Designing a minibinder against translation initiation factor IF-1

The target is IF-1 from Limisphaerales, a small protein that helps bacterial ribosomes begin translation. The binder has 84 residues.

Target sequence: MPGRGQWTVDAEVIACLAPGVYRARLANGHELVAFVRGRARMNAPAWQPGDHVQVVLSAYDLSSGQIVWNQESKAL

Starting binder: SFDEMVNENVEGYKEQIRDFVKRSARRTGSKRKALRAGREFGRKLADIMIDILLESGEISPEQKDEVKRRLDEAEEEAIKELAQ

Folding the sequences together gives this model.
Amino acid sequence: MPGRGQWTVDAEVIACLAPGVYRARLANGHELVAFVRGRARMNAPAWQPGDHVQVVLSAYDLSSGQIVWNQESKAL
Amino acid sequence: SFDEMVNENVEGYKEQIRDFVKRSARRTGSKRKALRAGREFGRKLADIMIDILLESGEISPEQKDEVKRRLDEAEEEAIKELAQ
Repeated sequence: MPGRGQWTVDAEVIACLAPGVYRARLANGHELVAFVRGRARMNAPAWQPGDHVQVVLSAYDLSSGQIVWNQESKAL
Repeated sequence: SFDEMVNENVEGYKEQIRDFVKRSARRTGSKRKALRAGREFGRKLADIMIDILLESGEISPEQKDEVKRRLDEAEEEAIKELAQ
């Protein structure tokens, strides 16, 4: 939710540091560690350098953020 | 509101500076060096936060200077607090 000290931003994957853990870069050049939360890792894609991910950042820590992605494709 | 949003970001900003300075002081063994590095870190962090806030639409270009001023004041406050 905008205005609550958290944002979802687009980041480009630069490197895979470990399973579910990536170095990523924002459009403004800021680099951070983008990670998948523990159990969600089982269903997470394996992103490659050059891919884009959505990362939730907090005003309290811009050095890392949780990757969020659309895991669902709901047919009506 | 704008003020509530900015205050939340200012508090996060200050906490990041405090954490950075404390870690730097432990690593280097020098409070003076840690405070100097903390000011430099804060300047870079403020620019990054403003860019994020502008890109996300949380602030307008017209509000940029006011937010920068508040972040600058917060940086000085955090550094003074840690220096005592």

The site includes the target's strand residues Trp7, Leu26 and His30, along with loop residues near its N-terminus, at Asn28 and from Ala59 to Leu62. The binder faces it with helix 1, helix 2 and a loop. Every structure and effect here comes from computation, and none is measured. Each mutant carries one edit to the binder and is compared with the parent sequence, meaning the best design so far.

1. Q: Ser56, in binder helix 2, grazes the target's Trp7. Which way does p.Ser56Val shift affinity? A: Upward, the prediction says. Valine rests against Trp7, probably because its methyl groups suit the aromatic face better than a small hydroxyl does. The edit joins the parent sequence.

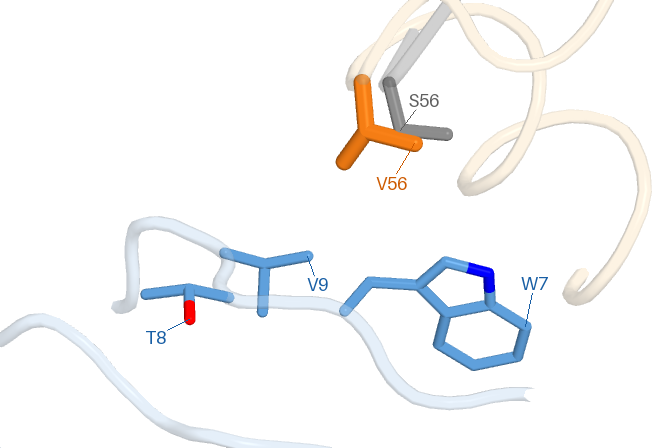
The p.Ser56Val edit beside target Trp7, Thr8 and Val9, with the old side chain gray, the new one orange and target residues blue. Throughout, dashed lines are the polar contacts of just the one model drawn; the text follows the consensus of the predictions, so the two can differ.

2. Q: Met49, in helix 2, lies against the target's Ala59. Does p.Met49Leu make the binder stick better? A: No, predicted binding worsens. Leucine meets target Trp7 and Leu62 but leaves Ala59, which may need methionine's longer, more flexible chain. Met49 stays.

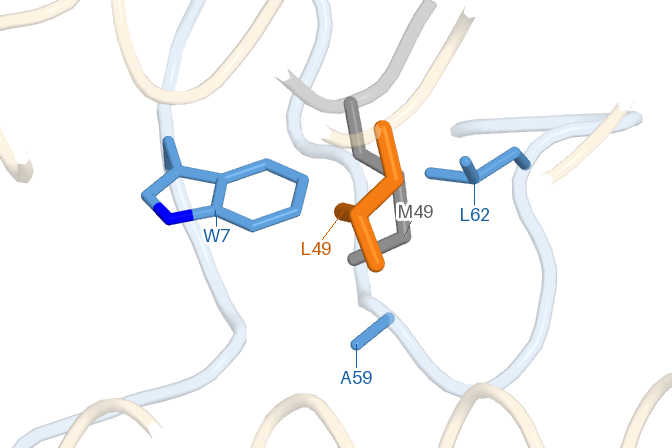
The p.Met49Leu edit with target Trp7, Ala59 and Leu62.

3. Q: Arg43, in helix 2, makes no lasting contact with the target. With p.Arg43Leu, is binding tightened or loosened? A: Seemingly neither, as modelled. Leucine does not engage the target either, which likely explains why losing the charge matters so little. The parent sequence is unchanged.

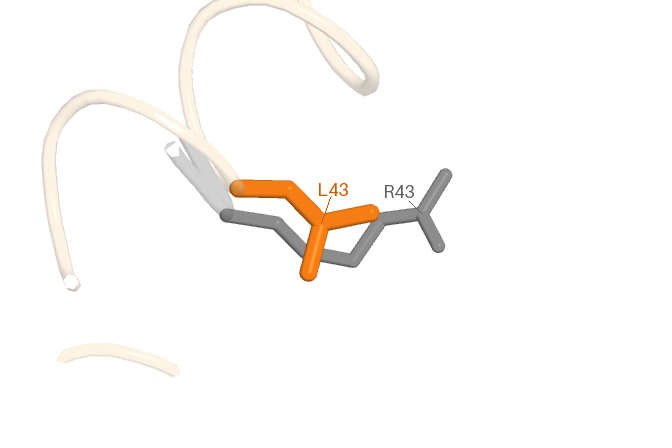
The p.Arg43Leu edit, with no target residue near enough to draw.

4. Q: Binder Val56 sits against the target's Trp7. Does p.Val56Thr reduce affinity? A: Yes, predicted affinity falls. Threonine keeps the contact and has nearly valine's shape, but trades a methyl for a hydroxyl. Taken with the serine result, this suggests that Trp7 prefers a nonpolar neighbor here. Val56 stays.

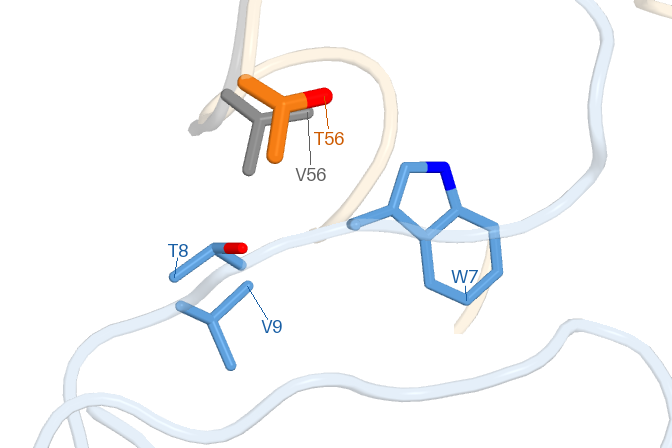
The p.Val56Thr edit near target Trp7, Thr8 and Val9.

5. Q: Tyr13, in helix 1, only brushes the target's Ala59. Is p.Tyr13Trp better, worse or a tie? A: Far worse, by prediction. The mutant cannot be placed reliably on the target, so there are no new contacts to read. The larger ring may crowd the interface or disturb the binder's own helices. Tyr13 is kept.

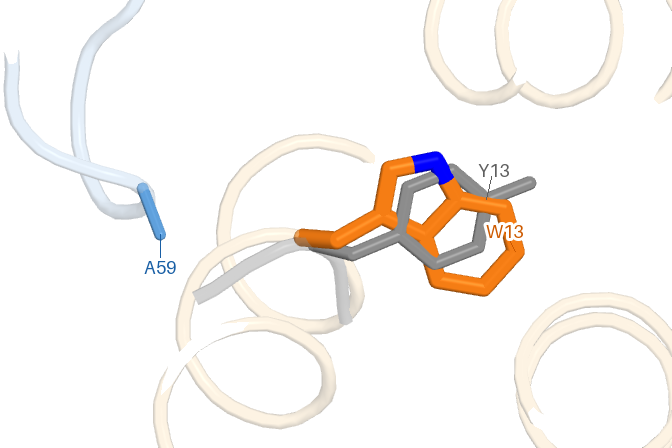
The p.Tyr13Trp edit with target Ala59.

6. Q: Glu58, in the binder's loop, makes glancing contact with the target's Trp7. Is the p.Glu58Leu mutant a better binder than the parent sequence? A: No, it is predicted to be poorer. Leucine also just skims Trp7, so the contacts do not explain the drop. Perhaps this spot suits a charged side chain. Glu58 remains.

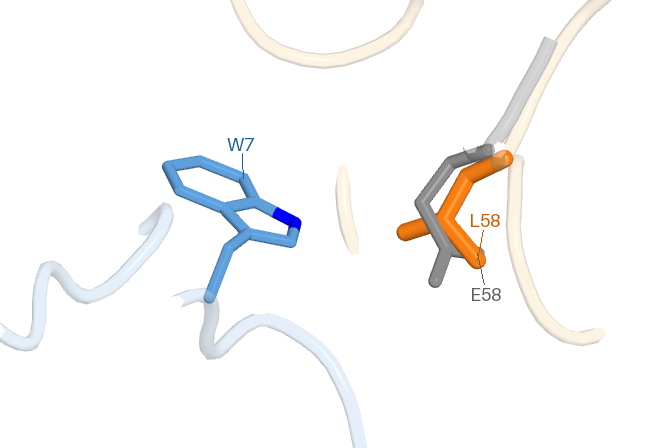
The p.Glu58Leu edit beside target Trp7.

7. Q: Gln16, in helix 1, hydrogen-bonds to the backbone of target Ala59 and Leu62 and lies against Tyr60 and Asp61. In which direction does p.Gln16Lys move affinity? A: Sharply downward in the prediction, and no dependable bound arrangement emerges. Glutamine's amide can both donate and accept hydrogen bonds, whereas lysine only donates and brings a charge. It probably cannot satisfy this stretch of backbone, even with Asp61 nearby. Gln16 stays.

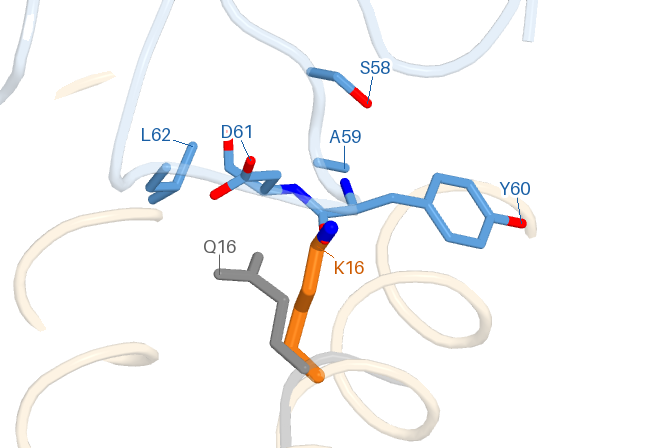
The p.Gln16Lys edit, laid onto the earlier design's pose, with target Ser58, Ala59, Tyr60, Asp61 and Leu62.

8. Q: Ile48, in helix 2, leans on the target's His30. Does p.Ile48Thr help the binder hold on? A: Yes, modelled binding improves. Threonine keeps His30, adds contact with target Leu62 and hydrogen-bonds to target Asn28, and binder Asp51 now bonds to Asn28 too. A small branched side chain with a hydroxyl seems to suit this partly polar patch. The edit is carried forward.

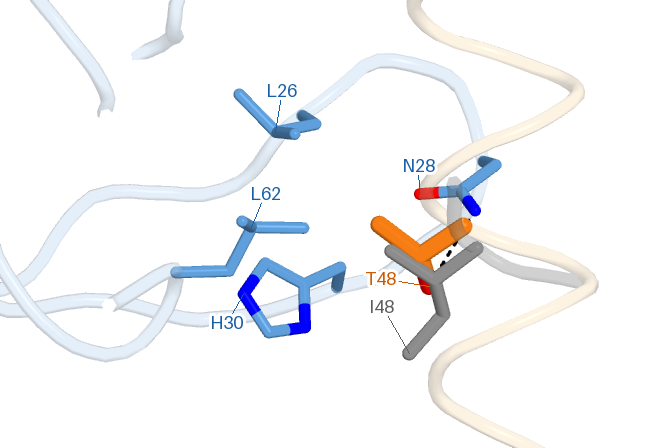
The p.Ile48Thr edit among target Leu26, Asn28, His30 and Leu62.

9. Q: Leu45, in helix 2, rests against the target's Leu62. Does p.Leu45Gln tighten or loosen binding? A: Neither, by the look of the prediction. Yet glutamine hardly reaches Leu62, and hydrogen bonds vanish from binder Glu8 to target Tyr60, from Gln16 to the Leu62 backbone and from Thr48 to Asn28. The contacts do not account for the tie. Leu45 stays in the parent sequence.

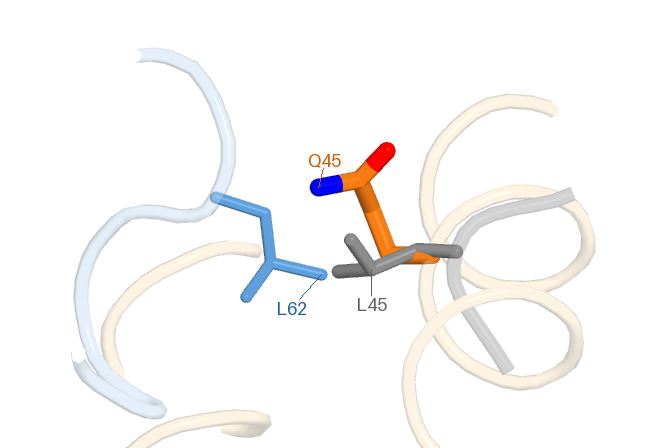
The p.Leu45Gln edit beside target Leu62.

10. Q: Gly12, in helix 1, lightly touches the target's Ala59 and Tyr60. Does p.Gly12Ile lower affinity? A: Yes, the predicted loss is large, and the mutant finds no trustworthy position on the target. Having no side chain, glycine probably lets the helix approach the target loop closely, and isoleucine would fill that space. Gly12 is kept.

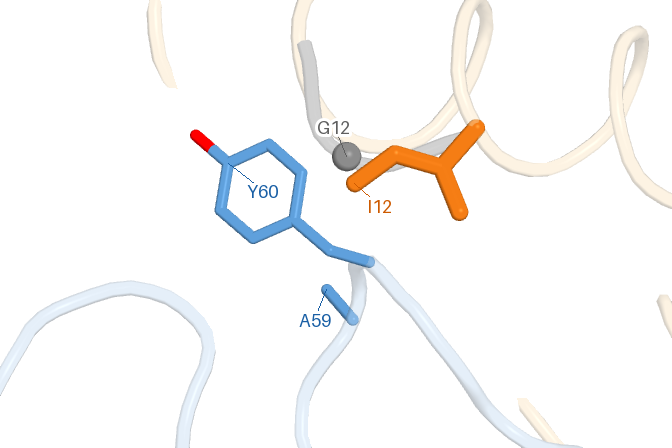
The p.Gly12Ile edit with target Ala59 and Tyr60.

11. Q: Glu55, in helix 2, skims the target's Val9 and Asp10. Would you tag p.Glu55Ala better, worse or a tie? A: Worse, as computed. Alanine has no stable contact with the target, and binder Thr48 loses its contact with target Leu62. The long side chain may help seat the helix despite its light touch. Glu55 remains.

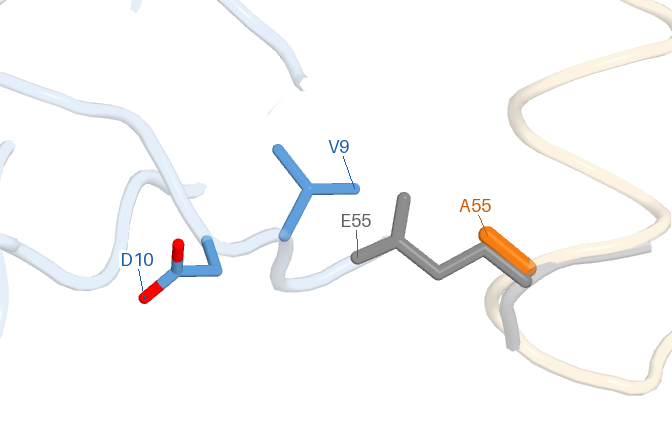
The p.Glu55Ala edit near target Val9 and Asp10.

12. Q: Binder Thr48 hydrogen-bonds to the target's Asn28 and nestles against His30 and Leu62. Does p.Thr48Met give a better binder than the parent sequence? A: No, a much poorer one is predicted, with no reliable placement. Isoleucine also lacks the hydroxyl and still sits on the target, so the lost bond is unlikely to be the whole reason. Methionine's extra length may not fit. Thr48 stays.

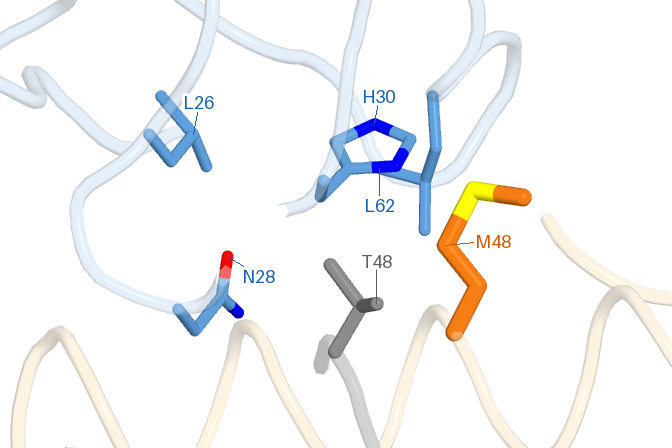
The p.Thr48Met edit with target Leu26, Asn28, His30 and Leu62.

13. Q: Asp51, in helix 2, touches and hydrogen-bonds to the target's Asn28. Which way does p.Asp51Ile push affinity? A: Downward, the prediction indicates. Isoleucine still touches Asn28 but cannot hydrogen-bond through its side chain. Binder Ile52 gains contact with target Val9, apparently too little to compensate. Asp51 is retained.

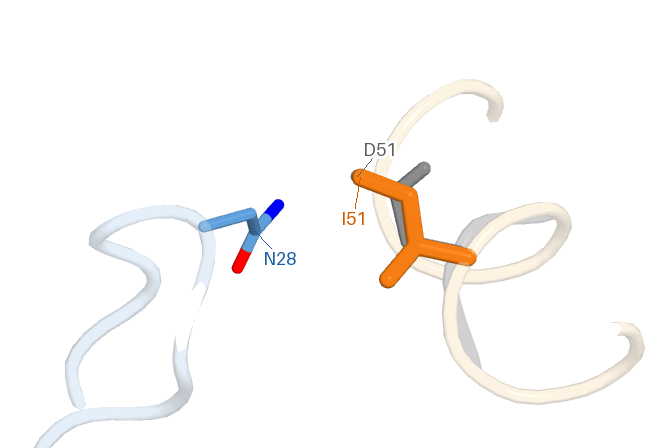
The p.Asp51Ile edit beside target Asn28.

14. Q: Binder Leu45 lies against the target's Leu62. Does p.Leu45Ile strengthen the grip? A: Yes, predicted binding improves. Isoleucine keeps the same partner, while binder Glu8 loses its hydrogen bond to target Tyr60, so the contacts offer no clear explanation. Since glutamine ties with leucine, shape may matter more here than hydrophobicity alone. The edit joins the parent sequence.

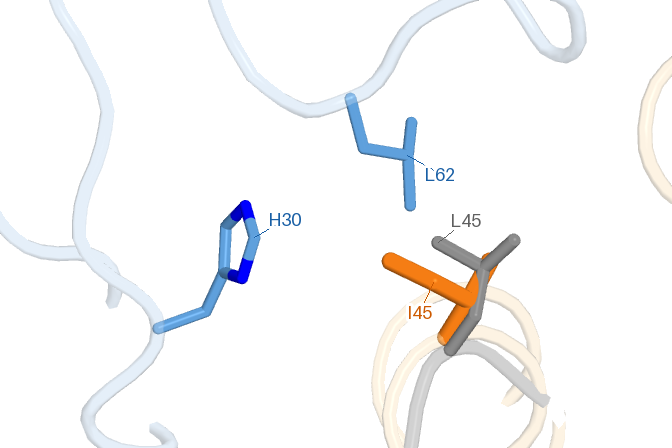
The p.Leu45Ile edit near target His30 and Leu62.

15. Q: Leu53, in helix 2, presses against the target's Trp7. With p.Leu53Met, is binding tighter or looser? A: Tighter, as modelled. Methionine stays on Trp7, binder Asn9 now meets that residue too, and binder Glu8 lies against target Tyr60 with its hydrogen bond restored. The flexible side chain may fit around the ring in a way that lets helix 1 settle closer. The edit is carried forward.

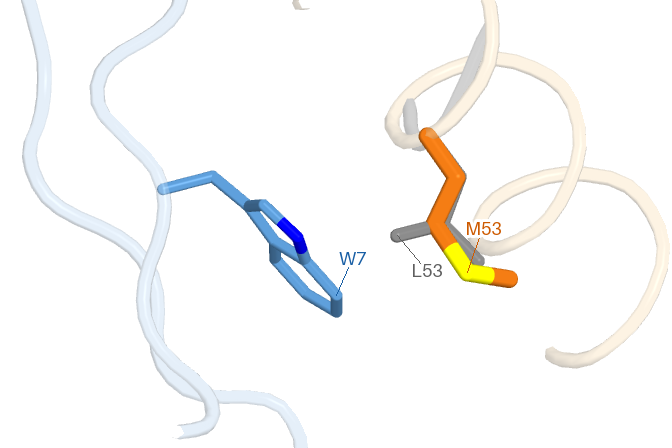
The p.Leu53Met edit with target Trp7.

16. Q: Glu8, in helix 1, touches the target's Arg4 and Tyr60 and hydrogen-bonds to the latter. Does p.Glu8Leu weaken binding? A: No, predicted affinity stays about level. Leucine leaves Tyr60 and only brushes target Gly3 and Arg4. The hydrogen bond seems to add little, which agrees with its harmless loss in mutant 14. The parent sequence keeps Glu8.

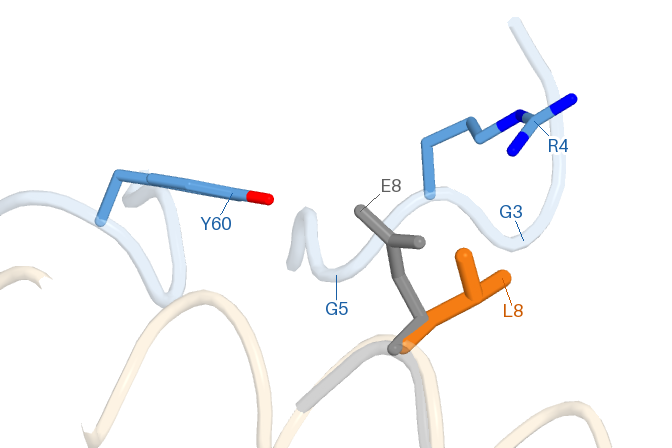
The p.Glu8Leu edit with target Gly3, Arg4, Gly5 and Tyr60.

17. Q: Glu58, in the binder's loop, now rests against the target's Trp7 and hydrogen-bonds to it. Is p.Glu58His better, worse or a tie? A: Worse, in the prediction. Histidine turns to target Gly3, touching it and bonding to its backbone. Binder Glu8 lets go of Tyr60, and Asn9 of Trp7. With leucine also worse, the acidic side chain seems the best partner for Trp7 of those tried here. Glu58 stays.

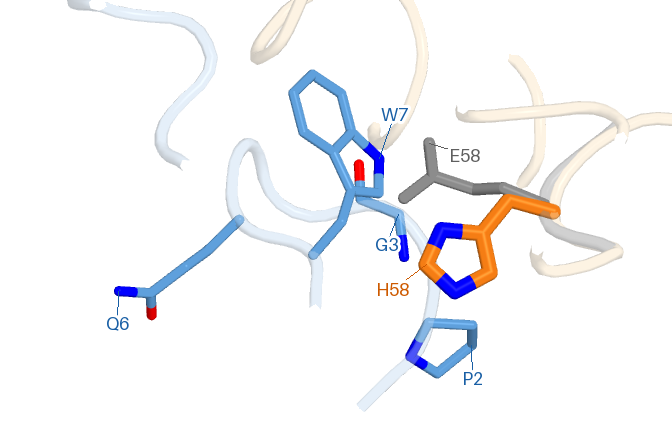
The p.Glu58His edit with target Pro2, Gly3, Gln6 and Trp7.

18. Q: Asp47, in helix 2, just reaches the target's Asn28. Does the p.Asp47Thr mutant bind better than the parent sequence? A: No, they are predicted to be on par. Threonine's contact with Asn28 is just as faint, suggesting a peripheral position. Asp47 is kept.

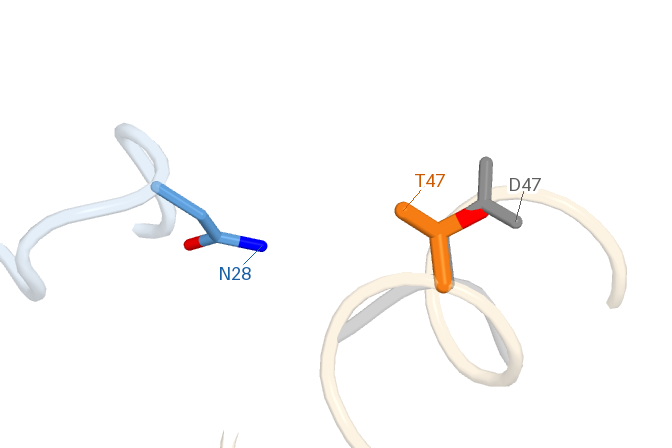
The p.Asp47Thr edit beside target Asn28.

The best design overall is mutant 15, which carries p.Leu45Ile + p.Ile48Thr + p.Leu53Met + p.Ser56Val. It is predicted to bind far better than the starting design, and its interface is modelled with confidence.

Final binder: SFDEMVNENVEGYKEQIRDFVKRSARRTGSKRKALRAGREFGRKIADTMIDIMLEVGEISPEQKDEVKRRLDEAEEEAIKELAQ

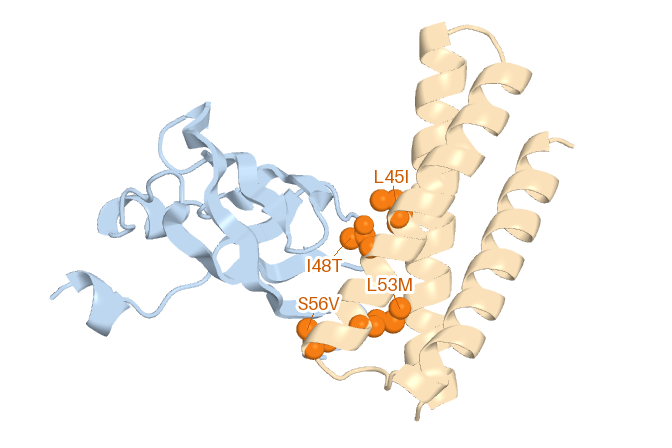
The whole final complex, with the target pale blue, the binder pale orange and side chains that differ from the start as orange spheres.

What does this target want? The predictions favor a nonpolar cradle for its Trp7, built from binder Met49, Ile52, Met53 and Val56, with Glu58 adding a hydrogen bond. Methionine outperforms leucine at both 49 and 53. At the target's Ala59 to Leu62 loop, they favor Gln16 to bond with the backbone, glycine at 12 to leave room, and Ile45 against Leu62. At the target's Asn28, they favor short polar partners, Thr48 and Asp51.

The predictions argue most strongly against bulkier side chains at binder positions 12 and 13, lysine at 16 and methionine at 48. They also disfavor a hydroxyl at 56, isoleucine at 51, and the replacements tried for Glu55 and Glu58. Positions 8, 43 and 47 tolerate the edits tested, with no predicted gain.